Designing a minibinder against translation machinery-associated protein 16

A leucine near the target's N terminus stands out at this site, cupped by the starting binder's nonpolar side chains. The target is translation machinery-associated protein 16 from Saccharomycetales, and the binder is an 85-residue helical minibinder. Every structure and effect on binding described here is predicted by computation, not measured.

Target sequence: MPIGKSLRKVTKNISKSKSAIHPKGRKFKQLTRASLREKKIAAKKELRSEQKQNDLLIVAFFQDSILETSRLDTKIFTIDDMKAFIETFIARDDQELQDLKDSRRPGRPASNKQMLLEARREQECGFYSAGWSVPDLTNEENVQRLRAWEGSFGGVTSLKFVSVSEKSQ

Starting binder: SEESERERQRRIREYRREIIRDSKPRVEEYKRSSDPEEKLDLARKLARFIKRHLWKVKEKNPDITGEDILDLEDKVFRRIDKELQ

Predicted starting complex, target first:
């Protein structure tokens, strides 16, 4: 069981979701001050190139949110509910980011992991500010379709999406 | 009625056994993996499978209450947690 947590809580620990920041097959050069800027740029480029996988993360999170037992009787959700889900999703790595900052010695550059998580958070805040295309939870049929979704890219095409931003009401 | 409640509880026990049985292939897949990141992904998929099953139980059985579903969820996850050890 990962991180000494029960299986029940693993879906609530969204900071460990499979993502573009998983460093399989990548090699990072030894960090210098000039290399740190290059690492930040590379992290942002990698996040853009893996955008399709990142799009599925929020859809899976929306599914997790509406599959919570306390919400199983809810047929539709409000725009405010959807905004709360987006905000929770964006904040999912905040504890890990704080832990990484707390373990780092003052004056040392940020770790590669910290830079990737910060870049992703910044990108997602940008999506939310501009309007993030997320599953429409104000439609009962769509809520049921999302609950039944098996996690495939193909299954996403049957879902309706709507743009939700910080200013949506 | 007492008879209606006994029938409901019987269905819940059957669903519990069904979910645990149907979870077995995913439990075995988790146990076969030696990669911590893959194990985390498999654990998430297993938890989602269980929660989707619980949703389907609730959909098919309007008389099963949210409290019953919470109890069922707890019992299923506790049992599966032991099997993942």
């Amino acid at each position: 069981m990962p991180i000494g947590k029960s299986l029940r809580k693993v879906t609530k620990n969204i900071s460990k979701s499979k993502s573009a920041i998983h460093p399989k097959g990548r090699k990072f050069k030894q960090l210098t001050r000039a290399s740190l800027r290059e690492k930040k740029i590379a992290a942002k480029k990698e996040l853009r190139s893996e955008q399709k996988q990142n799009d599925l993360l929020i859809v899976a999170f929306f599914q997790d949110s509406i599959l919570e037992t306390s919400r199983l009787d809810t047929k539709i959700f409000t725009i405010d509910d959807m905004k709360a889900f987006i905000e929770t999703f964006i904040a999912r790595d905040d504890q890990e980011l704080q832990d990484l900052k707390d373990s780092r010695r003052p004056g040392r550059p940020a770790s590669n992991k910290q830079m990737l998580l910060e870049a992703r958070r910044e990108q997602e805040c940008g999506f939310y500010s501009a309007g993030w295309s997320v599953p429409d939870l104000t439609n009962e049929e769509n809520v049921q379709r999302l609950r039944a979704w098996e996690g495939s890219f193909g299954g996403v095409t049957s879902l309706k999406f709507v743009s939700v931003s910080e200013k949506s009401q | 009625s007492e008879e209606s409640e006994r029938e409901r509880q019987r269905r819940i026990r059957e669903y519990r056994r069904e979910i645990i049985r149907d979870s077995k292939p995913r439990v075995e897949e988790y146990k076969r993996s030696s990669d911590p990141e893959e194990k985390l992904d498999l654990a998430r998929k297993l938890a989602r499978f269980i929660k989707r099953h619980l949703w389907k139980v609730k959909e098919k059985n309007p008389d099963i209450t949210g409290e019953d579903i919470l109890d069922l969820e707890d019992k299923v996850f506790r049992r599966i947690d032991k099997e993942l050890q």

That leucine is target L7. Binder helices 2 and 3 enclose it and also reach a patch around target L67 and L72. Each candidate is made from, and compared with, the current lead, initially the starting binder.

1. A47N and R48H alter helix 2, where A47 rests on target L7 and R48 forms a salt bridge with target D64. Predicted affinity is far lower. No reliable binding arrangement emerges; a polar group beside the leucine or the missing charge pair could be responsible.

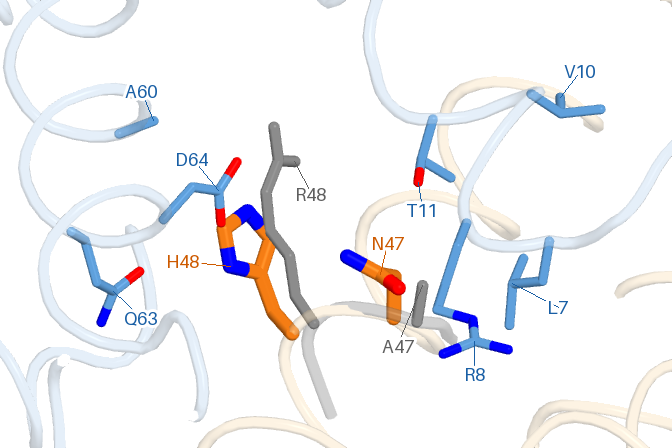
R48H and A47N, with old side chains in gray, new ones in orange and target residues, including L7 and D64, in blue. Only one of the repeated predictions is pictured each time, with dashes for its possible hydrogen bonds; some don't hold up in repeat predictions, and the text doesn't count them.

2. W55Y changes a helix 2 tryptophan lying across target L67, L72, R147 and A148, while I69M changes a helix 3 contact with target T69. The candidate ranks worse. Tyrosine misses target A148 and methionine only grazes the surface, so looser packing at either position may contribute.

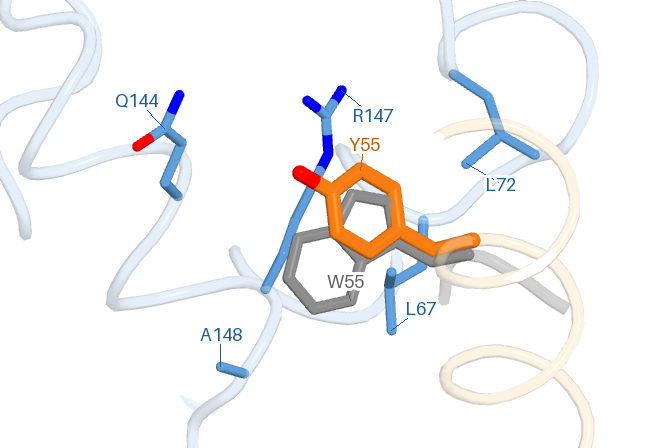
W55Y beside target L67, L72, R147 and A148.

3. K51R replaces a helix 2 lysine that touches target L67 and pairs with target E68. D81A replaces a helix 3 aspartate that meets target S6 and hydrogen-bonds to the target's L7 backbone. Together they are predicted to weaken binding. The binder sits differently, with arginine keeping lysine's partners and alanine making no lasting contact.

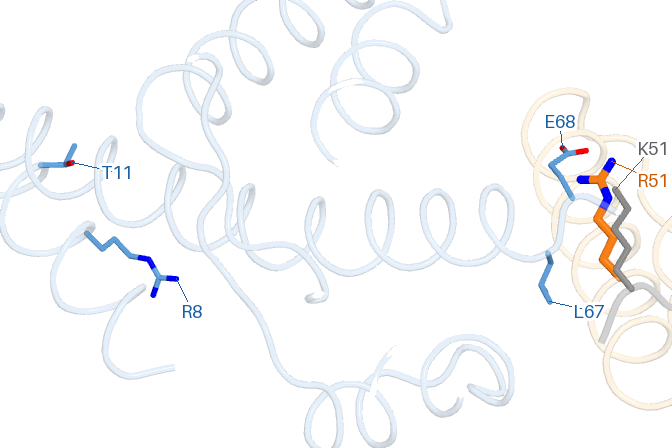
K51R near target L67 and E68.

4. A47E changes the alanine against target L7, and R52L changes a helix 2 arginine paired with target E150. Predicted affinity decreases sharply. The binder cannot be placed with confidence. As with asparagine, position 47 may resist a larger polar group, though neither substitution is tested alone.

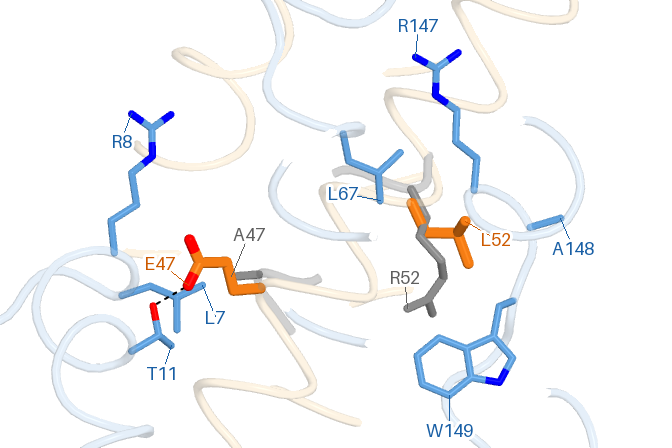
R52L and A47E with target L7, A148 and W149.

5. L46M and R48F replace helix 2 residues that meet target L7 and D64, respectively. This is expected to be a much weaker binder. There is no dependable complex to inspect, but phenylalanine cannot form arginine's salt bridge, a plausible cost.

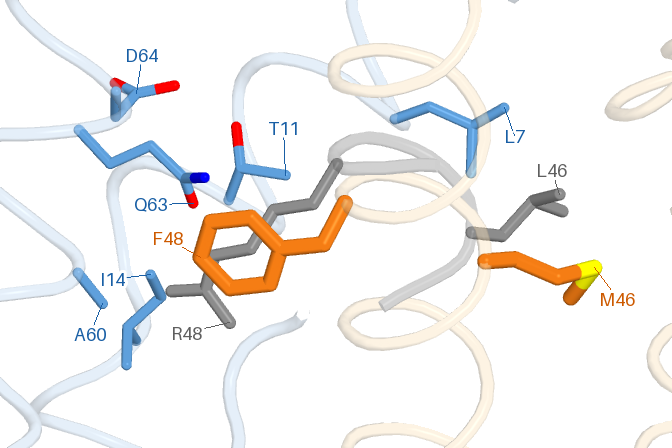
R48F and L46M near target L7, Q63 and D64.

6. K51R, at the lysine meeting target L67 and E68, now accompanies L70K, at a helix 3 leucine against target T69. Predicted affinity increases, and both substitutions enter the current lead. Binder R51 keeps target L67 and hydrogen-bonds to target T11 and the R8 backbone, which suits arginine's branched tip. Binder K70 keeps target T69, despite the like charge of target R8 nearby. The new bonds may help, but K51R also appears in candidate 3, so neither substitution earns sole credit.

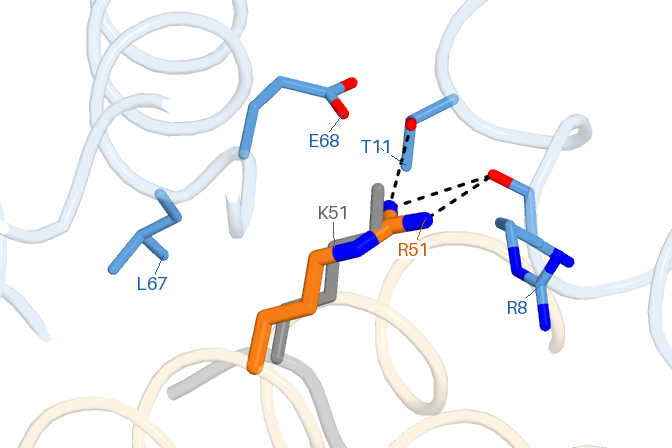
K51R among target R8, T11, L67 and E68.

7. D81T changes an aspartate now only brushing target K5, S6 and L7, and Q85Y changes the terminal loop residue, which has no stable partner. The candidate ranks far worse. Neither new residue engages the target, and binder R44 leaves target T11. These contacts do not explain so large a drop.

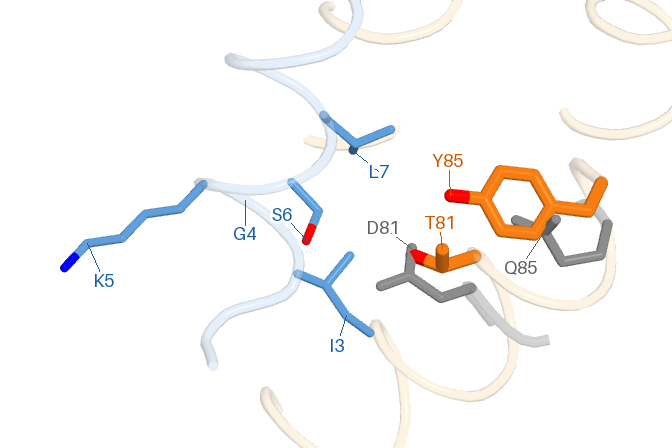
D81T and Q85Y near target K5, S6 and L7.

8. R44K replaces a helix 2 arginine that hydrogen-bonds to the target backbone at V10, N13 and K16. W55Y replaces the tryptophan on target L67, L72, Q144, R147 and A148. The pair is predicted to weaken binding greatly. Lysine loses the bond to target V10, and tyrosine loses target Q144 and A148. Lysine may be less able to bridge backbone carbonyls, though its share is uncertain.

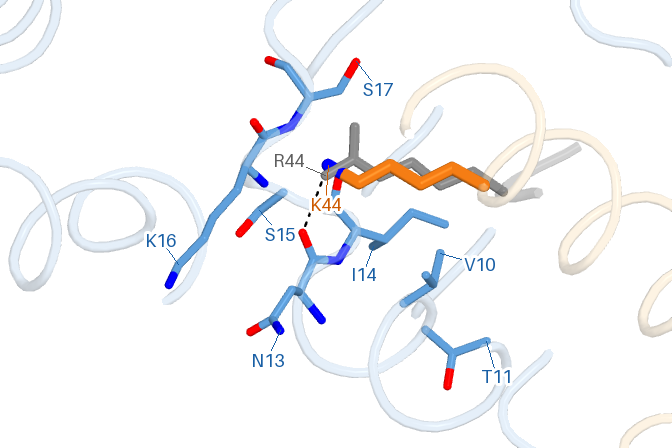
R44K alongside target V10, N13 and K16.

9. D81W and Q85L replace the aspartate skimming target K5 to L7 and the unengaged terminal glutamine. Predicted affinity is lower. Neither hydrophobic side chain finds a lasting partner, and the binder shifts, drawing its R44 off target V10 and T11. The cost may therefore be indirect.

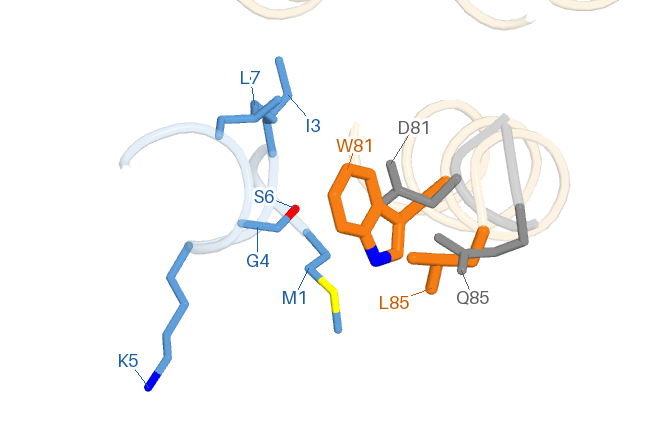
D81W and Q85L near target I3, K5 and L7.

10. R44T changes the arginine bonded to the target backbone, and F77I changes a helix 3 ring against target L7 and R8. A weaker binder is expected. Isoleucine keeps those partners and adds target T11, whereas threonine touches only target I14, probably being too short to reach the backbone.

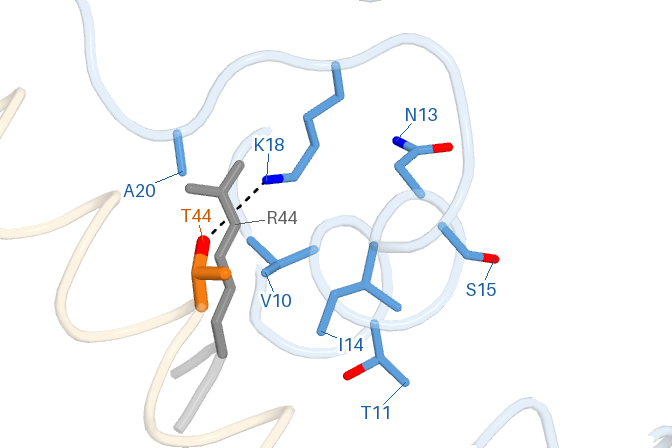
R44T with target V10, N13 and I14.

11. R51Y and W55Y replace the arginine at target R8, T11 and L67 and the tryptophan on the target's L67 and L72 patch. Predicted affinity falls steeply. The binder moves, bringing both tyrosines to target G151 and F153, which suggests that together they cannot sustain the earlier arrangement.

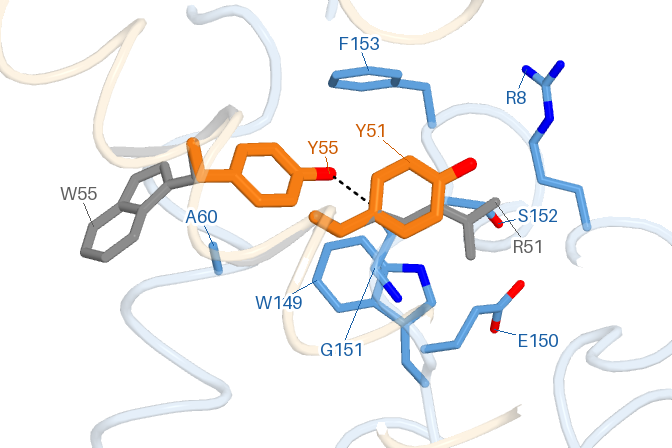
W55Y and R51Y near target W149, G151 and F153, with the old binder overlaid on the new pose.

12. R52I changes an arginine now resting on target A148, and I69F changes the isoleucine on target T69. This candidate ranks worse. Binder I52 makes only glancing contact, F69 moves to target L72, and binder R51 loses its bond to target T11. The new shapes may disturb neighbouring contacts.

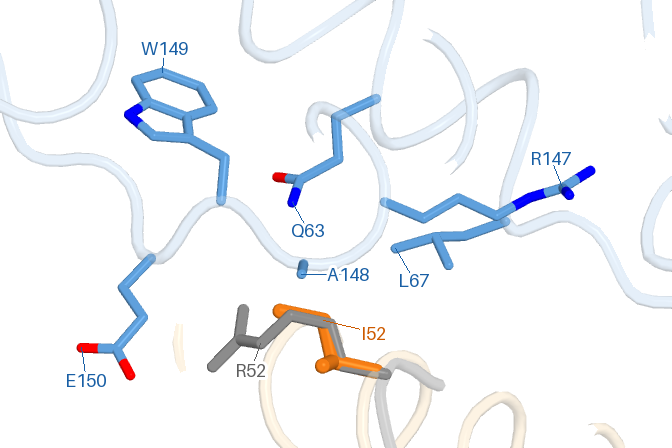
R52I near target Q63, L67, R147 and W149.

13. K58H replaces a helix 2 lysine paired with target D73, and G66L replaces a helix 3 glycine with no regular contact. They are predicted to strengthen binding, and both join the current lead. Histidine hydrogen-bonds to target D73, while leucine settles against target L72 and D73. Filling unused space while keeping a polar partner is a likely reason, although the effects are not separated.

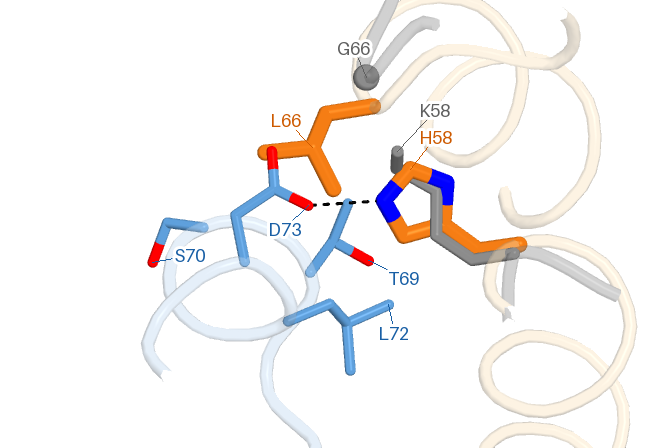
G66L and K58H beside target L72 and D73.

14. R52Y changes the contact with target A148, and W55N replaces the tryptophan that covers the target's L67 patch and now hydrogen-bonds to target Q144. Predicted affinity is much lower. No trustworthy placement results, perhaps because small, polar asparagine cannot cover what an aromatic ring does.

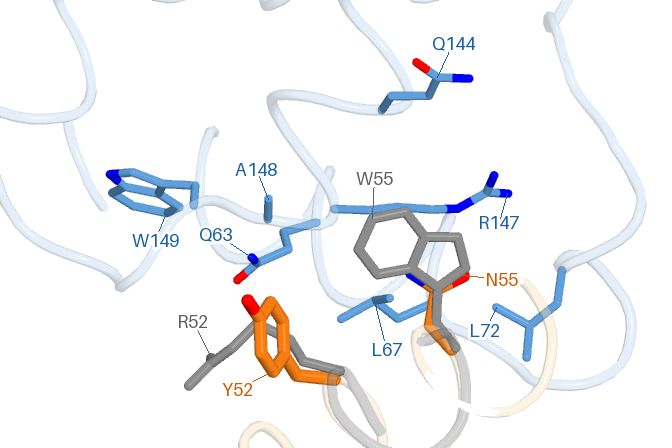
W55N and R52Y with target L67, L72, Q144 and A148.

15. I80F and D81E alter helix 3 residues that meet the side chain and backbone of target L7, respectively. Predicted affinity is essentially unchanged, and the current lead stays. Neither new residue holds a contact, so those interactions appear dispensable. Glutamate keeps the charge that alanine, threonine and tryptophan remove, which may matter more.

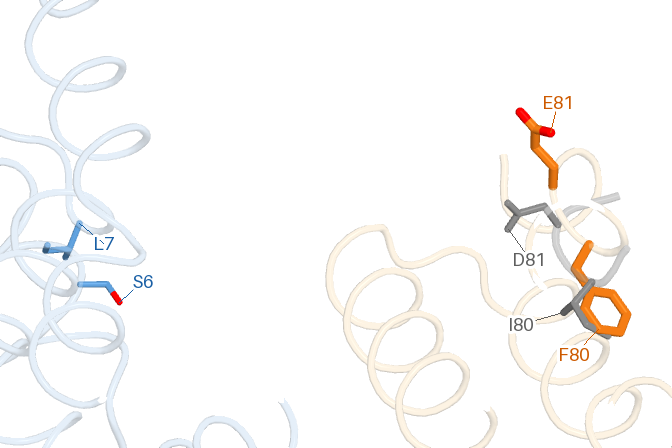
D81E and I80F near target S6 and L7.

16. R48V and R52M replace the arginines at target D64 and A148, respectively. The result ranks far worse. Methionine keeps target A148, but valine forfeits the salt bridge and scarcely reaches the surface. As in candidates 1 and 5, the lost charge pair is a likely contributor.

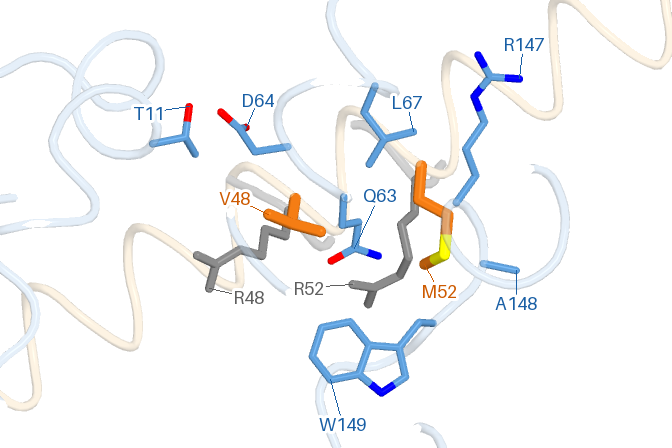
R52M and R48V with target Q63, D64 and A148.

17. A43L enlarges a helix 2 alanine that grazes target L7 and V10, while W55Y changes the tryptophan on the target's L67 patch. The candidate ranks about the same and is not kept. Leucine leans on target V10, tyrosine gives up target Q144 and A148, and binder R44 loses some backbone bonds. Either the new packing offsets these losses or they cost little.

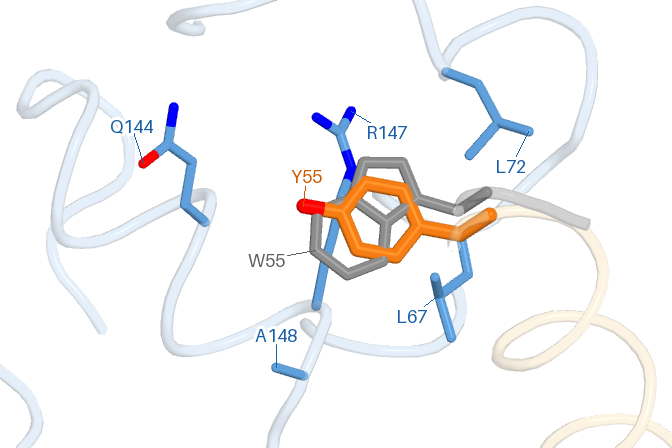
W55Y among target L67, L72, Q144, R147 and A148.

The best design overall is candidate 13, carrying K51R, K58H, G66L and L70K. It ranks far better than the start, and its interface is modelled with confidence.

Final binder: SEESERERQRRIREYRREIIRDSKPRVEEYKRSSDPEEKLDLARKLARFIRRHLWKVHEKNPDITLEDIKDLEDKVFRRIDKELQ

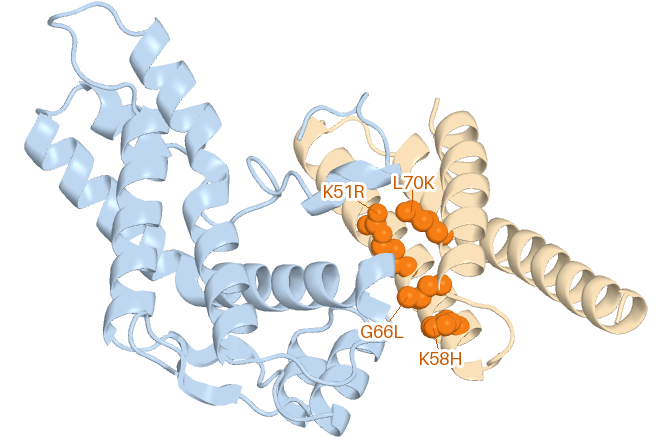
The final complex, with the target pale blue, the binder pale orange and side chains that differ from the start as orange spheres.

Because substitutions come in pairs, preferences at single positions are inferences. On binder helix 2, the predictions favor arginine at 44 to reach the target backbone, at 48 to pair with target D64, and at 51, alongside K70, to hydrogen-bond near target T11. Position 55 suits an aromatic ring over target L67 and L72, with tryptophan the safer choice and tyrosine tolerated in one pairing. Binder H58 and L66 together suit the edge at target L72 and D73.

Around target L7, the predictions favor nonpolar packing from binder L46, A47 and F77, with an acidic residue at binder position 81. They argue against larger polar groups at binder position 47, giving up the arginines at 44 and 48, a small polar residue at 55, and bulky additions at the C terminus that find nothing to touch.